Interviewer: What surface of the target does this minibinder cover?

Designer: It lies across a face of lysozyme made of a helix and the neighbouring strands and loops. The helix offers hydrophobic side chains alongside acidic ones, while the loops offer aromatic rings and exposed backbone. The structures and binding effects here are all computed, not measured, and may be mistaken.

Interviewer: The lysozyme sequence is: MTSIVNLIELEEGWREKPYFCTEGYPTIGFGFKIGPKGAPLSNYQFKISKAVGAVWLNELVDEFVKDMEKYQHIADALKACNDARKAVLISMAYQMGVDGLAAFKNTLRAVSESRWADAKSGMLNSKWAKQTPERANRHANQMLTGEWDKVYL

The starting binder is: KKKKKKKKDDDDDEEKFFFDFDDDDDEIIEMARKIIRRVIRKLRRLYKNFKKKSKKAGGKEKREVFREYIREHIQLIQDFIQELSELLQ

Computed backbone of the complex, before any changes:
């Protein structure tokens, strides 16, 4: 729990008040999208404490995991993962959606078969890695080693 | 580890306690969890319904379906904020 929150905080940031994410969605907290793209922030005049944000994040993670497990190939991959590797998959689903993660079929198969070097290669050979290369590299190395990147500790 | 120490006097403890609430707050945290869980489910259902309506709609109708979705989304968030604020204050 705490390590996944640290990971998401580093990757998504923390803001107590509404803002636009880089894709133009009204957002708050640890990257919680609260409205459709381009909706005026004046619609969302409030703030949250980090304690509330942590509760919110944990509930979102629980829902993402349930959705992830509906895809058999993601469920199989999760079974092969320790906590650090699970957090990588959860973080990817958090960023791109569960359907987006589900499209990494060869990568997820490599994960399910504990072929960590192949999993790293699949992650880095993606549009996602081109769009967010530093995040993708941190996650790919964590997938390879099964150890938390020090920046999340 | 010291990056998260703003909430505490020292930075060497069990260090990553988001459950650094005192014991009297356990009931409040559980109530907050229930409120948050409910709004997440409602927002997911609202989005699914919007996608169905939008797929069936053509032209001008798509715009009206989108406006309805935005209005309902804002209302759900505002109700959620009110509910959560009342709990935590």
């Amino acid at each position: 729990m705490t390590s996944i929150v640290n990971l998401i905080e580093l990757e998504e940031g923390w803001r107590e008040k509404p803002y636009f994410c880089t894709e133009g969605y009204p957002t708050i907290g640890f990257g919680f999208k609260i409205g459709p793209k381009g909706a005026p922030l004046s619609n969302y005049q409030f703030k949250i404490s980090k304690a509330v944000g942590a509760v919110w994040l944990n509930e979102l993670v629980d829902e993402f995991v349930k959705d992830m497990e509906k895809y058999q190939h993601i469920a199989d991959a999760l079974k092969a993962c320790n906590d650090a590797r699970k957090a990588v998959l959860i973080s990817m689903a958090y960023q791109m959606g569960v359907d987006g993660l589900a499209a990494f079929k060869n990568t997820l198969r490599a994960v399910s078969e504990s072929r960590w070097a192949d999993a790293k290669s699949g992650m880095l050979n993606s549009k996602w890695a081109k769009q967010t290369p530093e995040r993708a590299n941190r996650h790919a190395n964590q997938m390879l080693t099964g150890e938390w990147d020090k920046v999340y500790l | 580890k010291k990056k998260k120490k703003k909430k505490k006097d020292d930075d060497d403890d069990e260090e990553k306690f988001f459950f650094d609430f005192d014991d009297d707050d356990d009931e409040i945290i559980e109530m907050a969890r229930k409120i948050i869980r409910r709004v997440i489910r409602k927002l997911r259902r609202l989005y699914k319904n919007f996608k169905k309506k939008s797929k069936k709609a053509g032209g001008k109708e798509k715009r009206e379906v989108f406006r309805e979705y935005i209005r309902e989304h804002i209302q759900l968030i505002q109700d959620f904020i009110q509910e959560l604020s009342e709990l935590l204050q």

Can swapping the binder's leucine 88 to glutamate be regarded as beneficial?

Designer: No, it is predicted to be inconsequential. Leu88, at the end of the binder's second helix, rests on the target's Val52, whereas glutamate finds no lasting partner. The pose shifts and the binder's Ile77 loses the target's Ile34. The Leu88 contact seems dispensable, and the starting design remains the parent sequence, the best so far, on which each variant is built.

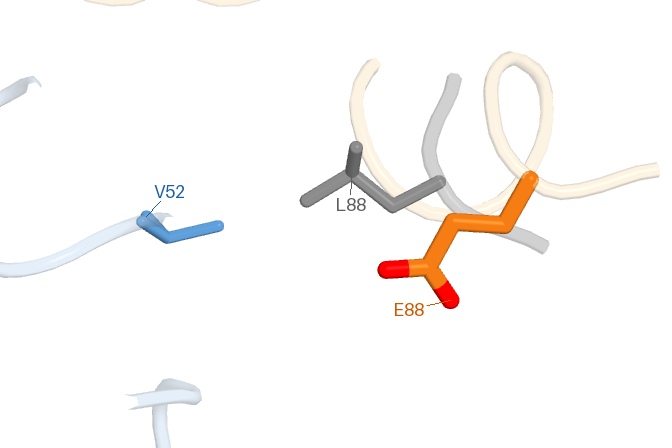
Leucine 88 to glutamate beside the target's Val52, with the old side chain gray, the new one orange and target residues blue. These views use one predicted model apiece and draw its polar contacts as dashes; the text goes by what most predictions agree on, which may be fewer bonds.

Interviewer: Is a variant with lysine 16 to glutamate, phenylalanine 66 to leucine and isoleucine 77 to leucine worth synthesizing for tighter binding?

Designer: No, it is predicted to bind worse. The binder's Lys16, in a loop, and Phe66, in the second helix, have no stable target contact, while Ile77 sits against the target's Ile34 and Tyr44. Leucine branches differently and might fit there less well, but the variant has no reliable pose and the swaps cannot be separated.

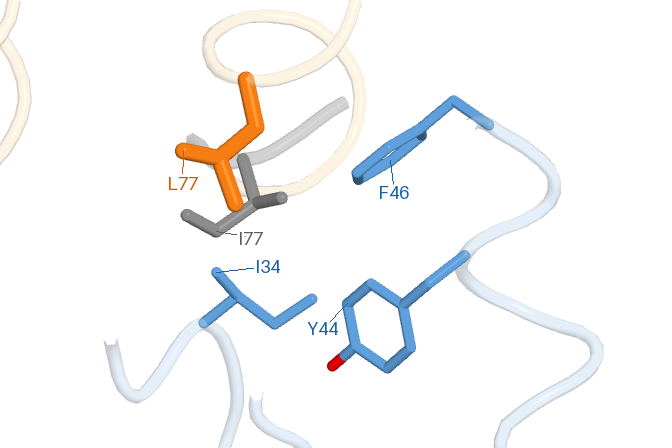
Isoleucine 77 to leucine, with the target's Ile34, Tyr44 and Phe46.

Interviewer: Briefly: lysine 16 to glutamate, arginine 33 to serine and isoleucine 40 to valine, and binding?

Designer: Together they impair it, by prediction. In the binder's first helix, Arg33 lies on the target's Val55 and forms a salt bridge with Glu59, and Ile40 touches Glu59 and Leu60. Serine lacks the charge and valine is shorter, so either could cost contact, and the loop swap at 16 cannot be cleared. The new pose is too uncertain to say more.

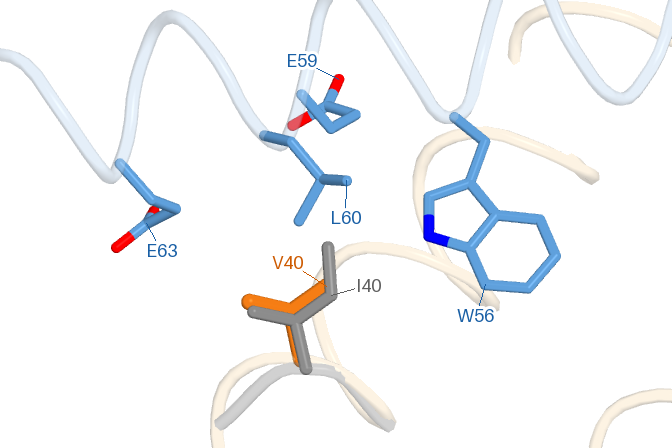
Isoleucine 40 to valine, with the target's Trp56, Glu59, Leu60 and Glu63.

Interviewer: Would isoleucine 74 to valine be preferred over the parent sequence?

Designer: No, neither is expected to bind better. Ile74, in the binder's second helix, leans on the target's Asn43 and Tyr44. Valine is similarly branched and hydrophobic, which may be enough, though its placement is uncertain.

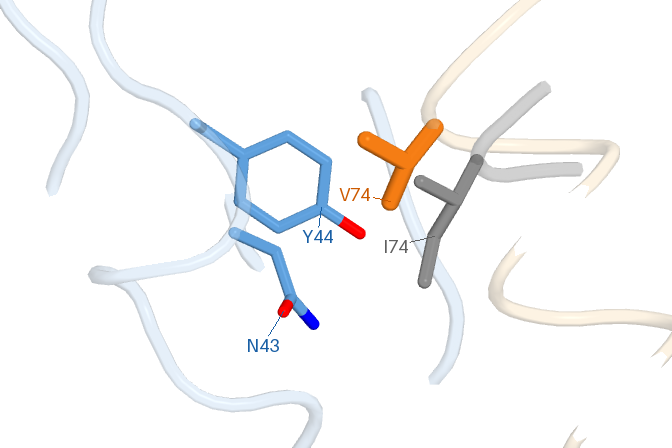
Isoleucine 74 to valine, with the target's Asn43 and Tyr44.

Interviewer: What's the likely effect of phenylalanine 80 to isoleucine?

Designer: A predicted loss in binding. Phe80 reaches from the binder's second helix to the target's Trp56. Isoleucine is hydrophobic too, but probably cannot replace a broad ring against tryptophan. That is an inference, since the variant settles into no trustworthy pose.

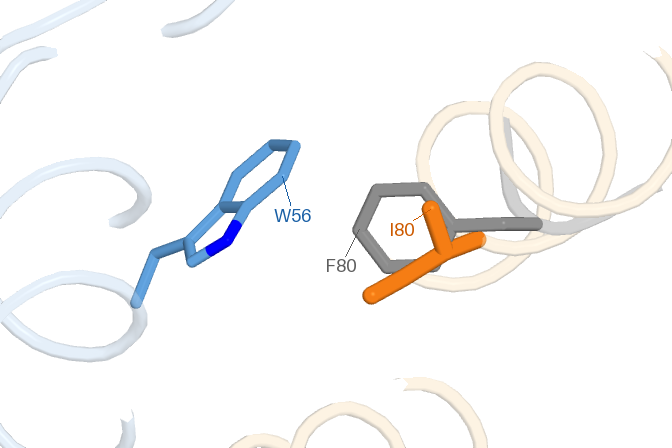
Phenylalanine 80 to isoleucine, with the target's Trp56.

Interviewer: What does isoleucine 74 to proline do to affinity?

Designer: It reduces the predicted affinity and leaves the pose unresolved. Valine is tolerated here, so a smaller side chain against the target's Asn43 and Tyr44 is unlikely to be the whole cause. Proline cannot donate a backbone hydrogen bond, and it probably distorts the binder's helix.

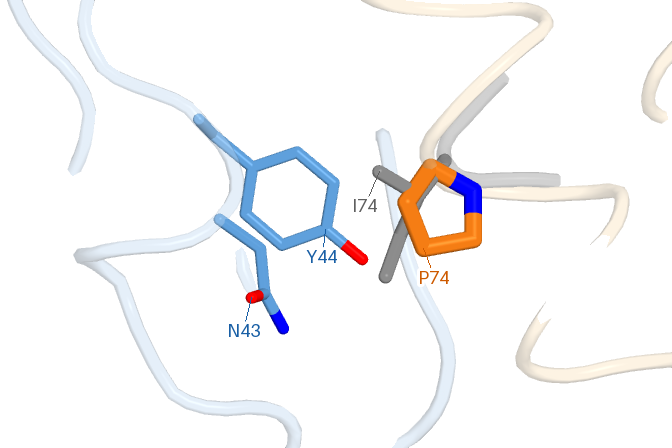
Isoleucine 74 to proline, laid onto the earlier design's pose, with the target's Asn43 and Tyr44.

Interviewer: Can arginine 44 to valine be regarded as beneficial?

Designer: No, it is predicted to be detrimental. Arg44, in the binder's first helix, makes a salt bridge with the target's Asp67. No dependable pose emerges for valine, but a short, uncharged side chain cannot make that pairing, and valine is also a poorer helix former.

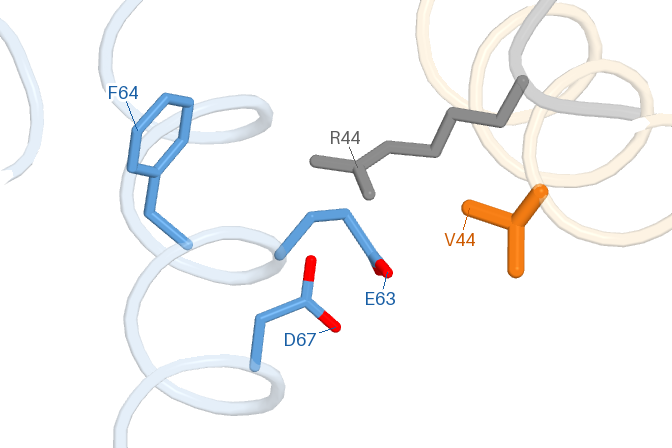
Arginine 44 to valine, with the target's Glu63, Phe64 and Asp67.

Interviewer: Is histidine 73 to asparagine worth synthesizing?

Designer: Yes, likely so, as it is predicted to bind far better. His73, in the binder's second helix, hydrogen-bonds to the backbone of the target's Ile34 and touches Ile34 and Gly35. Asparagine keeps that bond, adds one to Tyr44 and nestles against Pro36. Its compact amide can both donate and accept hydrogen bonds, which seems to suit this loop.

Elsewhere, the binder's Ile40 gains the target's Trp56, and its Arg41 pairs with Glu63, though near the like-charged Lys66. This variant becomes the parent sequence.

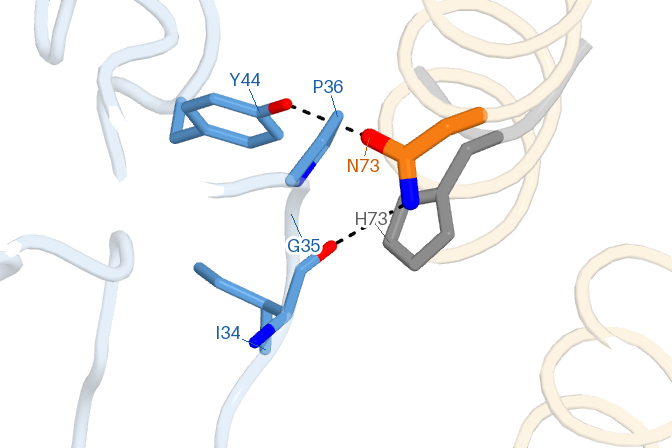
Histidine 73 to asparagine, with the target's Ile34, Gly35, Pro36 and Tyr44.

Interviewer: Briefly: phenylalanine 21 to tryptophan, arginine 33 to lysine and glutamine 78 to phenylalanine?

Designer: They severely impair predicted binding. The binder's loop residue Phe21 grazes the target's Ala51, Arg33 meets Val55 and Glu59, and Gln78, in the second helix, hydrogen-bonds to the backbone of Asn43. Tryptophan adds bulk, lysine offers fewer hydrogen bonds than arginine, and phenylalanine's ring cannot replace the glutamine's bond. Without a credible pose, I can't apportion blame.

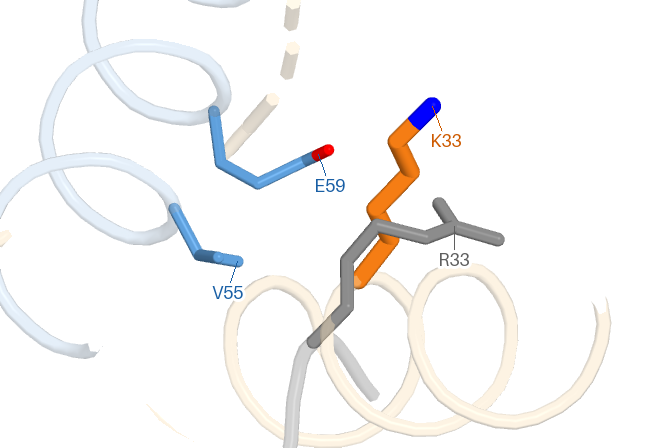
Arginine 33 to lysine, with the target's Val55 and Glu59.

Interviewer: Would aspartate 22 to glutamate, arginine 41 to lysine and isoleucine 77 to valine be preferred over the parent sequence?

Designer: No, the parent is expected to bind much better. The binder's Asp22, in a loop, has no regular partner, Arg41 pairs with the target's Glu63, and Ile77 covers Ile34 and Tyr44. All the swaps are conservative, yet the variant cannot be placed with confidence. Shape may matter as much as chemical class, though no single swap is isolated.

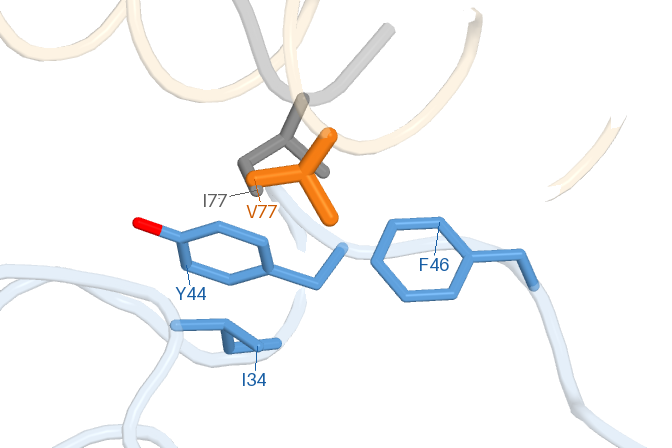
Isoleucine 77 to valine, with the target's Ile34, Tyr44 and Phe46.

Interviewer: What's the likely effect of isoleucine 81 to phenylalanine?

Designer: Likely a loss in binding, going by the prediction. Ile81, in the binder's second helix, rests on the target's Phe46. Phenylalanine keeps that contact and also reaches Ile48 and Trp56, but the pose shifts. The contacts alone don't explain the loss, though the ring may push the binder out of a better fit.

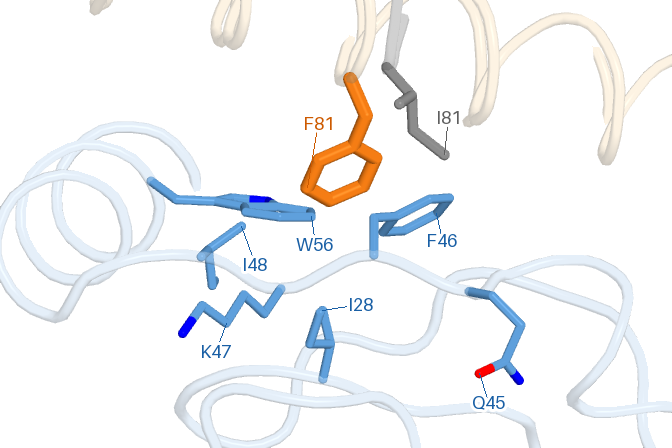
Isoleucine 81 to phenylalanine, with target residues including Phe46, Ile48 and Trp56.

Interviewer: What do phenylalanine 21 to leucine, isoleucine 36 to leucine and isoleucine 70 to threonine do to affinity?

Designer: They sharply reduce the computed affinity. Leu21 loses the light touch on the target's Ala51. Leu36, in the first helix, keeps the target's Val55, Trp56 and Glu59. In the second helix, Ile70 sits firmly on the target's Pro36, while the smaller, more polar threonine only brushes Pro36 and Ala39.

The pose moves, so the binder's Arg33 leaves Val55 and its Ile40 leaves Trp56 and Glu59. New contacts with the target's Asp62, Phe46 and Ile48 apparently don't compensate. Any of the swaps could contribute.

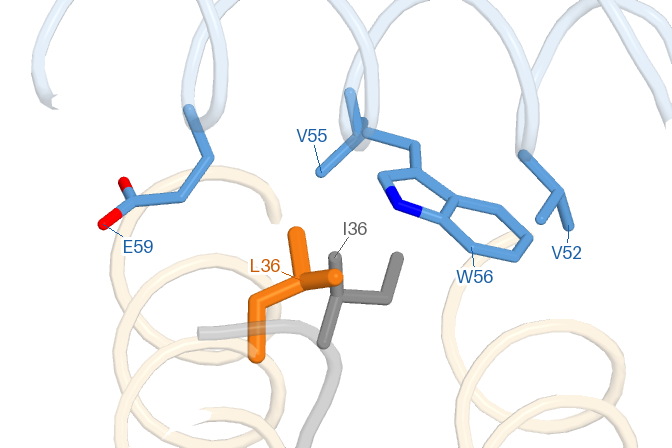
Isoleucine 36 to leucine, with the target's Val52, Val55, Trp56 and Glu59.

Interviewer: Can phenylalanine 18 to methionine be regarded as beneficial?

Designer: No, it looks inconsequential in the prediction. The position is on the binder's strand, and neither side chain holds a contact with the target. The parent sequence keeps phenylalanine.

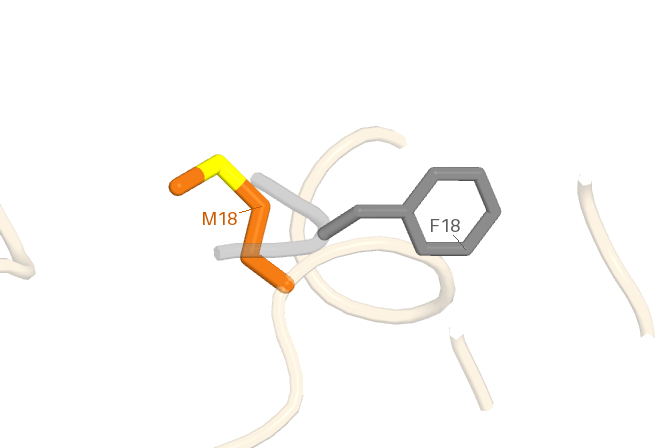
Phenylalanine 18 to methionine, with no target residue near enough to draw.

Interviewer: Is phenylalanine 18 to methionine together with phenylalanine 66 to tryptophan and glutamine 78 to asparagine worth synthesizing?

Designer: Yes, the predicted gain is large. Phe66 touches the target's Pro36 in the parent, and the larger tryptophan extends to Lys37 as well. The shorter Asn78 gives up the bond to the target's Asn43 backbone. The pose shifts, and Met18, where phenylalanine had no partner, lies against the target's Lys47, Ile48 and Ser49.

The binder's Phe17 and Phe19 gain the target's Phe46, and Phe17 makes a backbone hydrogen bond with Lys47, although Ile77 loses Ile34. This strand pairing plausibly explains the gain. Methionine alone has no predicted effect and the other swaps are not isolated, so the credit goes to the combination, which becomes the parent sequence.

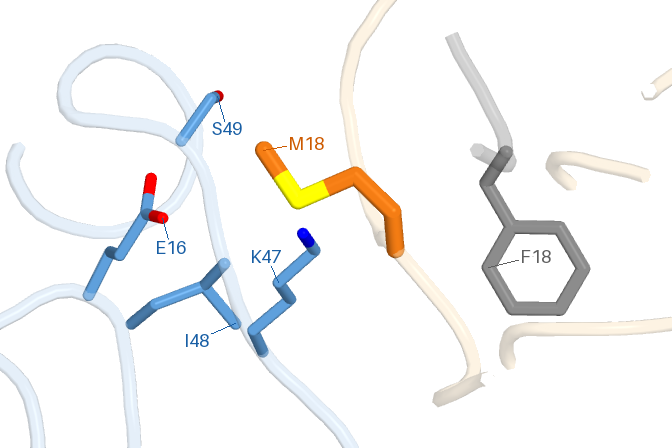
Phenylalanine 18 to methionine, the old binder laid onto the new pose, with the target's Glu16, Lys47, Ile48 and Ser49.

Interviewer: Briefly: isoleucine 36 to phenylalanine and binding?

Designer: It greatly impairs predicted binding. The binder's Ile36 fits against the target's Val55, Trp56 and Glu59. A rigid ring is probably too bulky between these helices, though there is no reliable pose to confirm a clash.

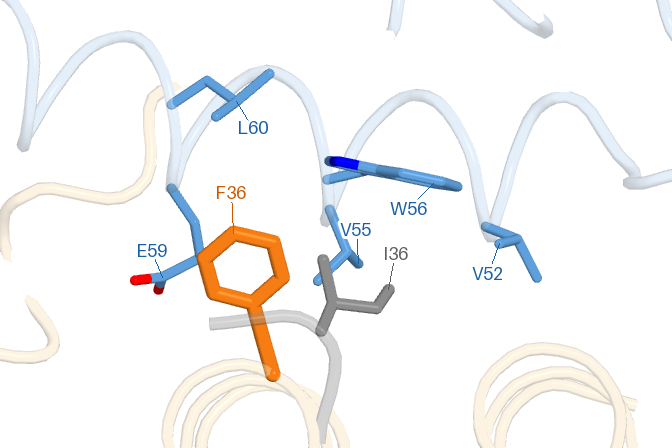
Isoleucine 36 to phenylalanine, with the target's Val52, Val55, Trp56, Glu59 and Leu60.

Interviewer: Would tyrosine 47 to glutamate be preferred over the parent sequence?

Designer: No, neither is predicted to bind better. Tyr47, in the binder's first helix, has no lasting target contact, while glutamate forms a salt bridge with the target's Lys33. Perhaps that pairing only repays the cost of displacing water. Tyrosine stays.

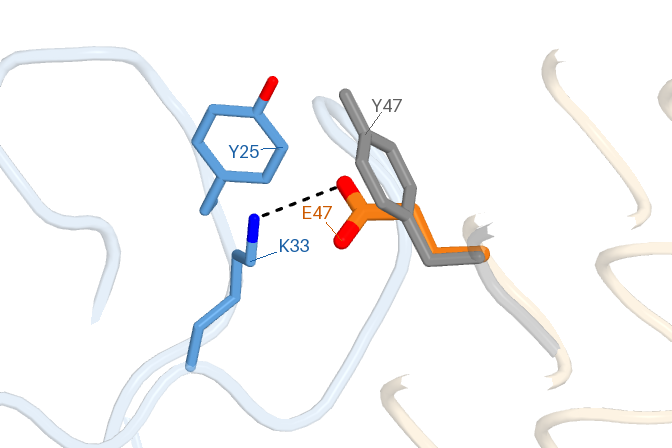
Tyrosine 47 to glutamate, with the target's Tyr25 and Lys33.

Interviewer: Which design is best overall?

Designer: The one combining histidine 73 to asparagine with phenylalanine 18 to methionine, phenylalanine 66 to tryptophan and glutamine 78 to asparagine. Its modelled interface is confident, and it is predicted to bind far better than the start.

Its sequence is: KKKKKKKKDDDDDEEKFMFDFDDDDDEIIEMARKIIRRVIRKLRRLYKNFKKKSKKAGGKEKREVWREYIRENIQLINDFIQELSELLQ

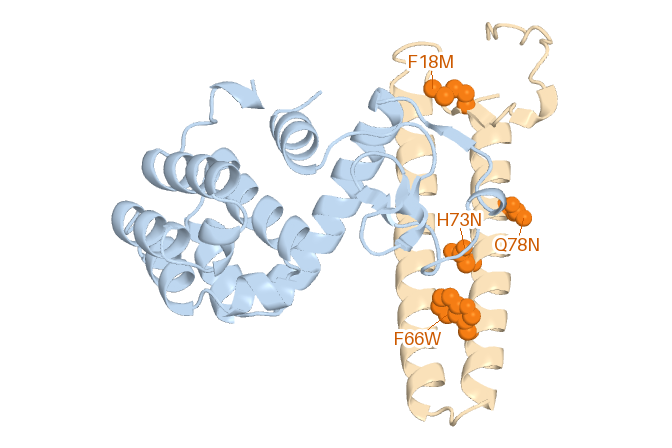
The final complex, with the target pale blue, the binder pale orange and side chains that differ from the start as orange spheres.

Interviewer: What does this target want from a binder?

Designer: Along the target's helix, the predictions favor isoleucine at binder positions 36 and 40 and an aromatic ring at 80, around Trp56, with arginines at 33, 41 and 44 facing Glu59, Glu63 and Asp67. At the target's loops they favor asparagine at 73, bonding to Ile34 and Tyr44, with hydrophobic side chains at 66, 70, 74 and 77. The best design also pairs binder residues 17 to 19 with the target's backbone at Lys47 and Ser49, while Phe17, Phe19 and Ile81 cover Phe46.

They disfavor phenylalanine at 36 or 81, proline at 74, isoleucine at 80 and valine at 44. An extra contact or salt bridge does not by itself promise tighter predicted binding.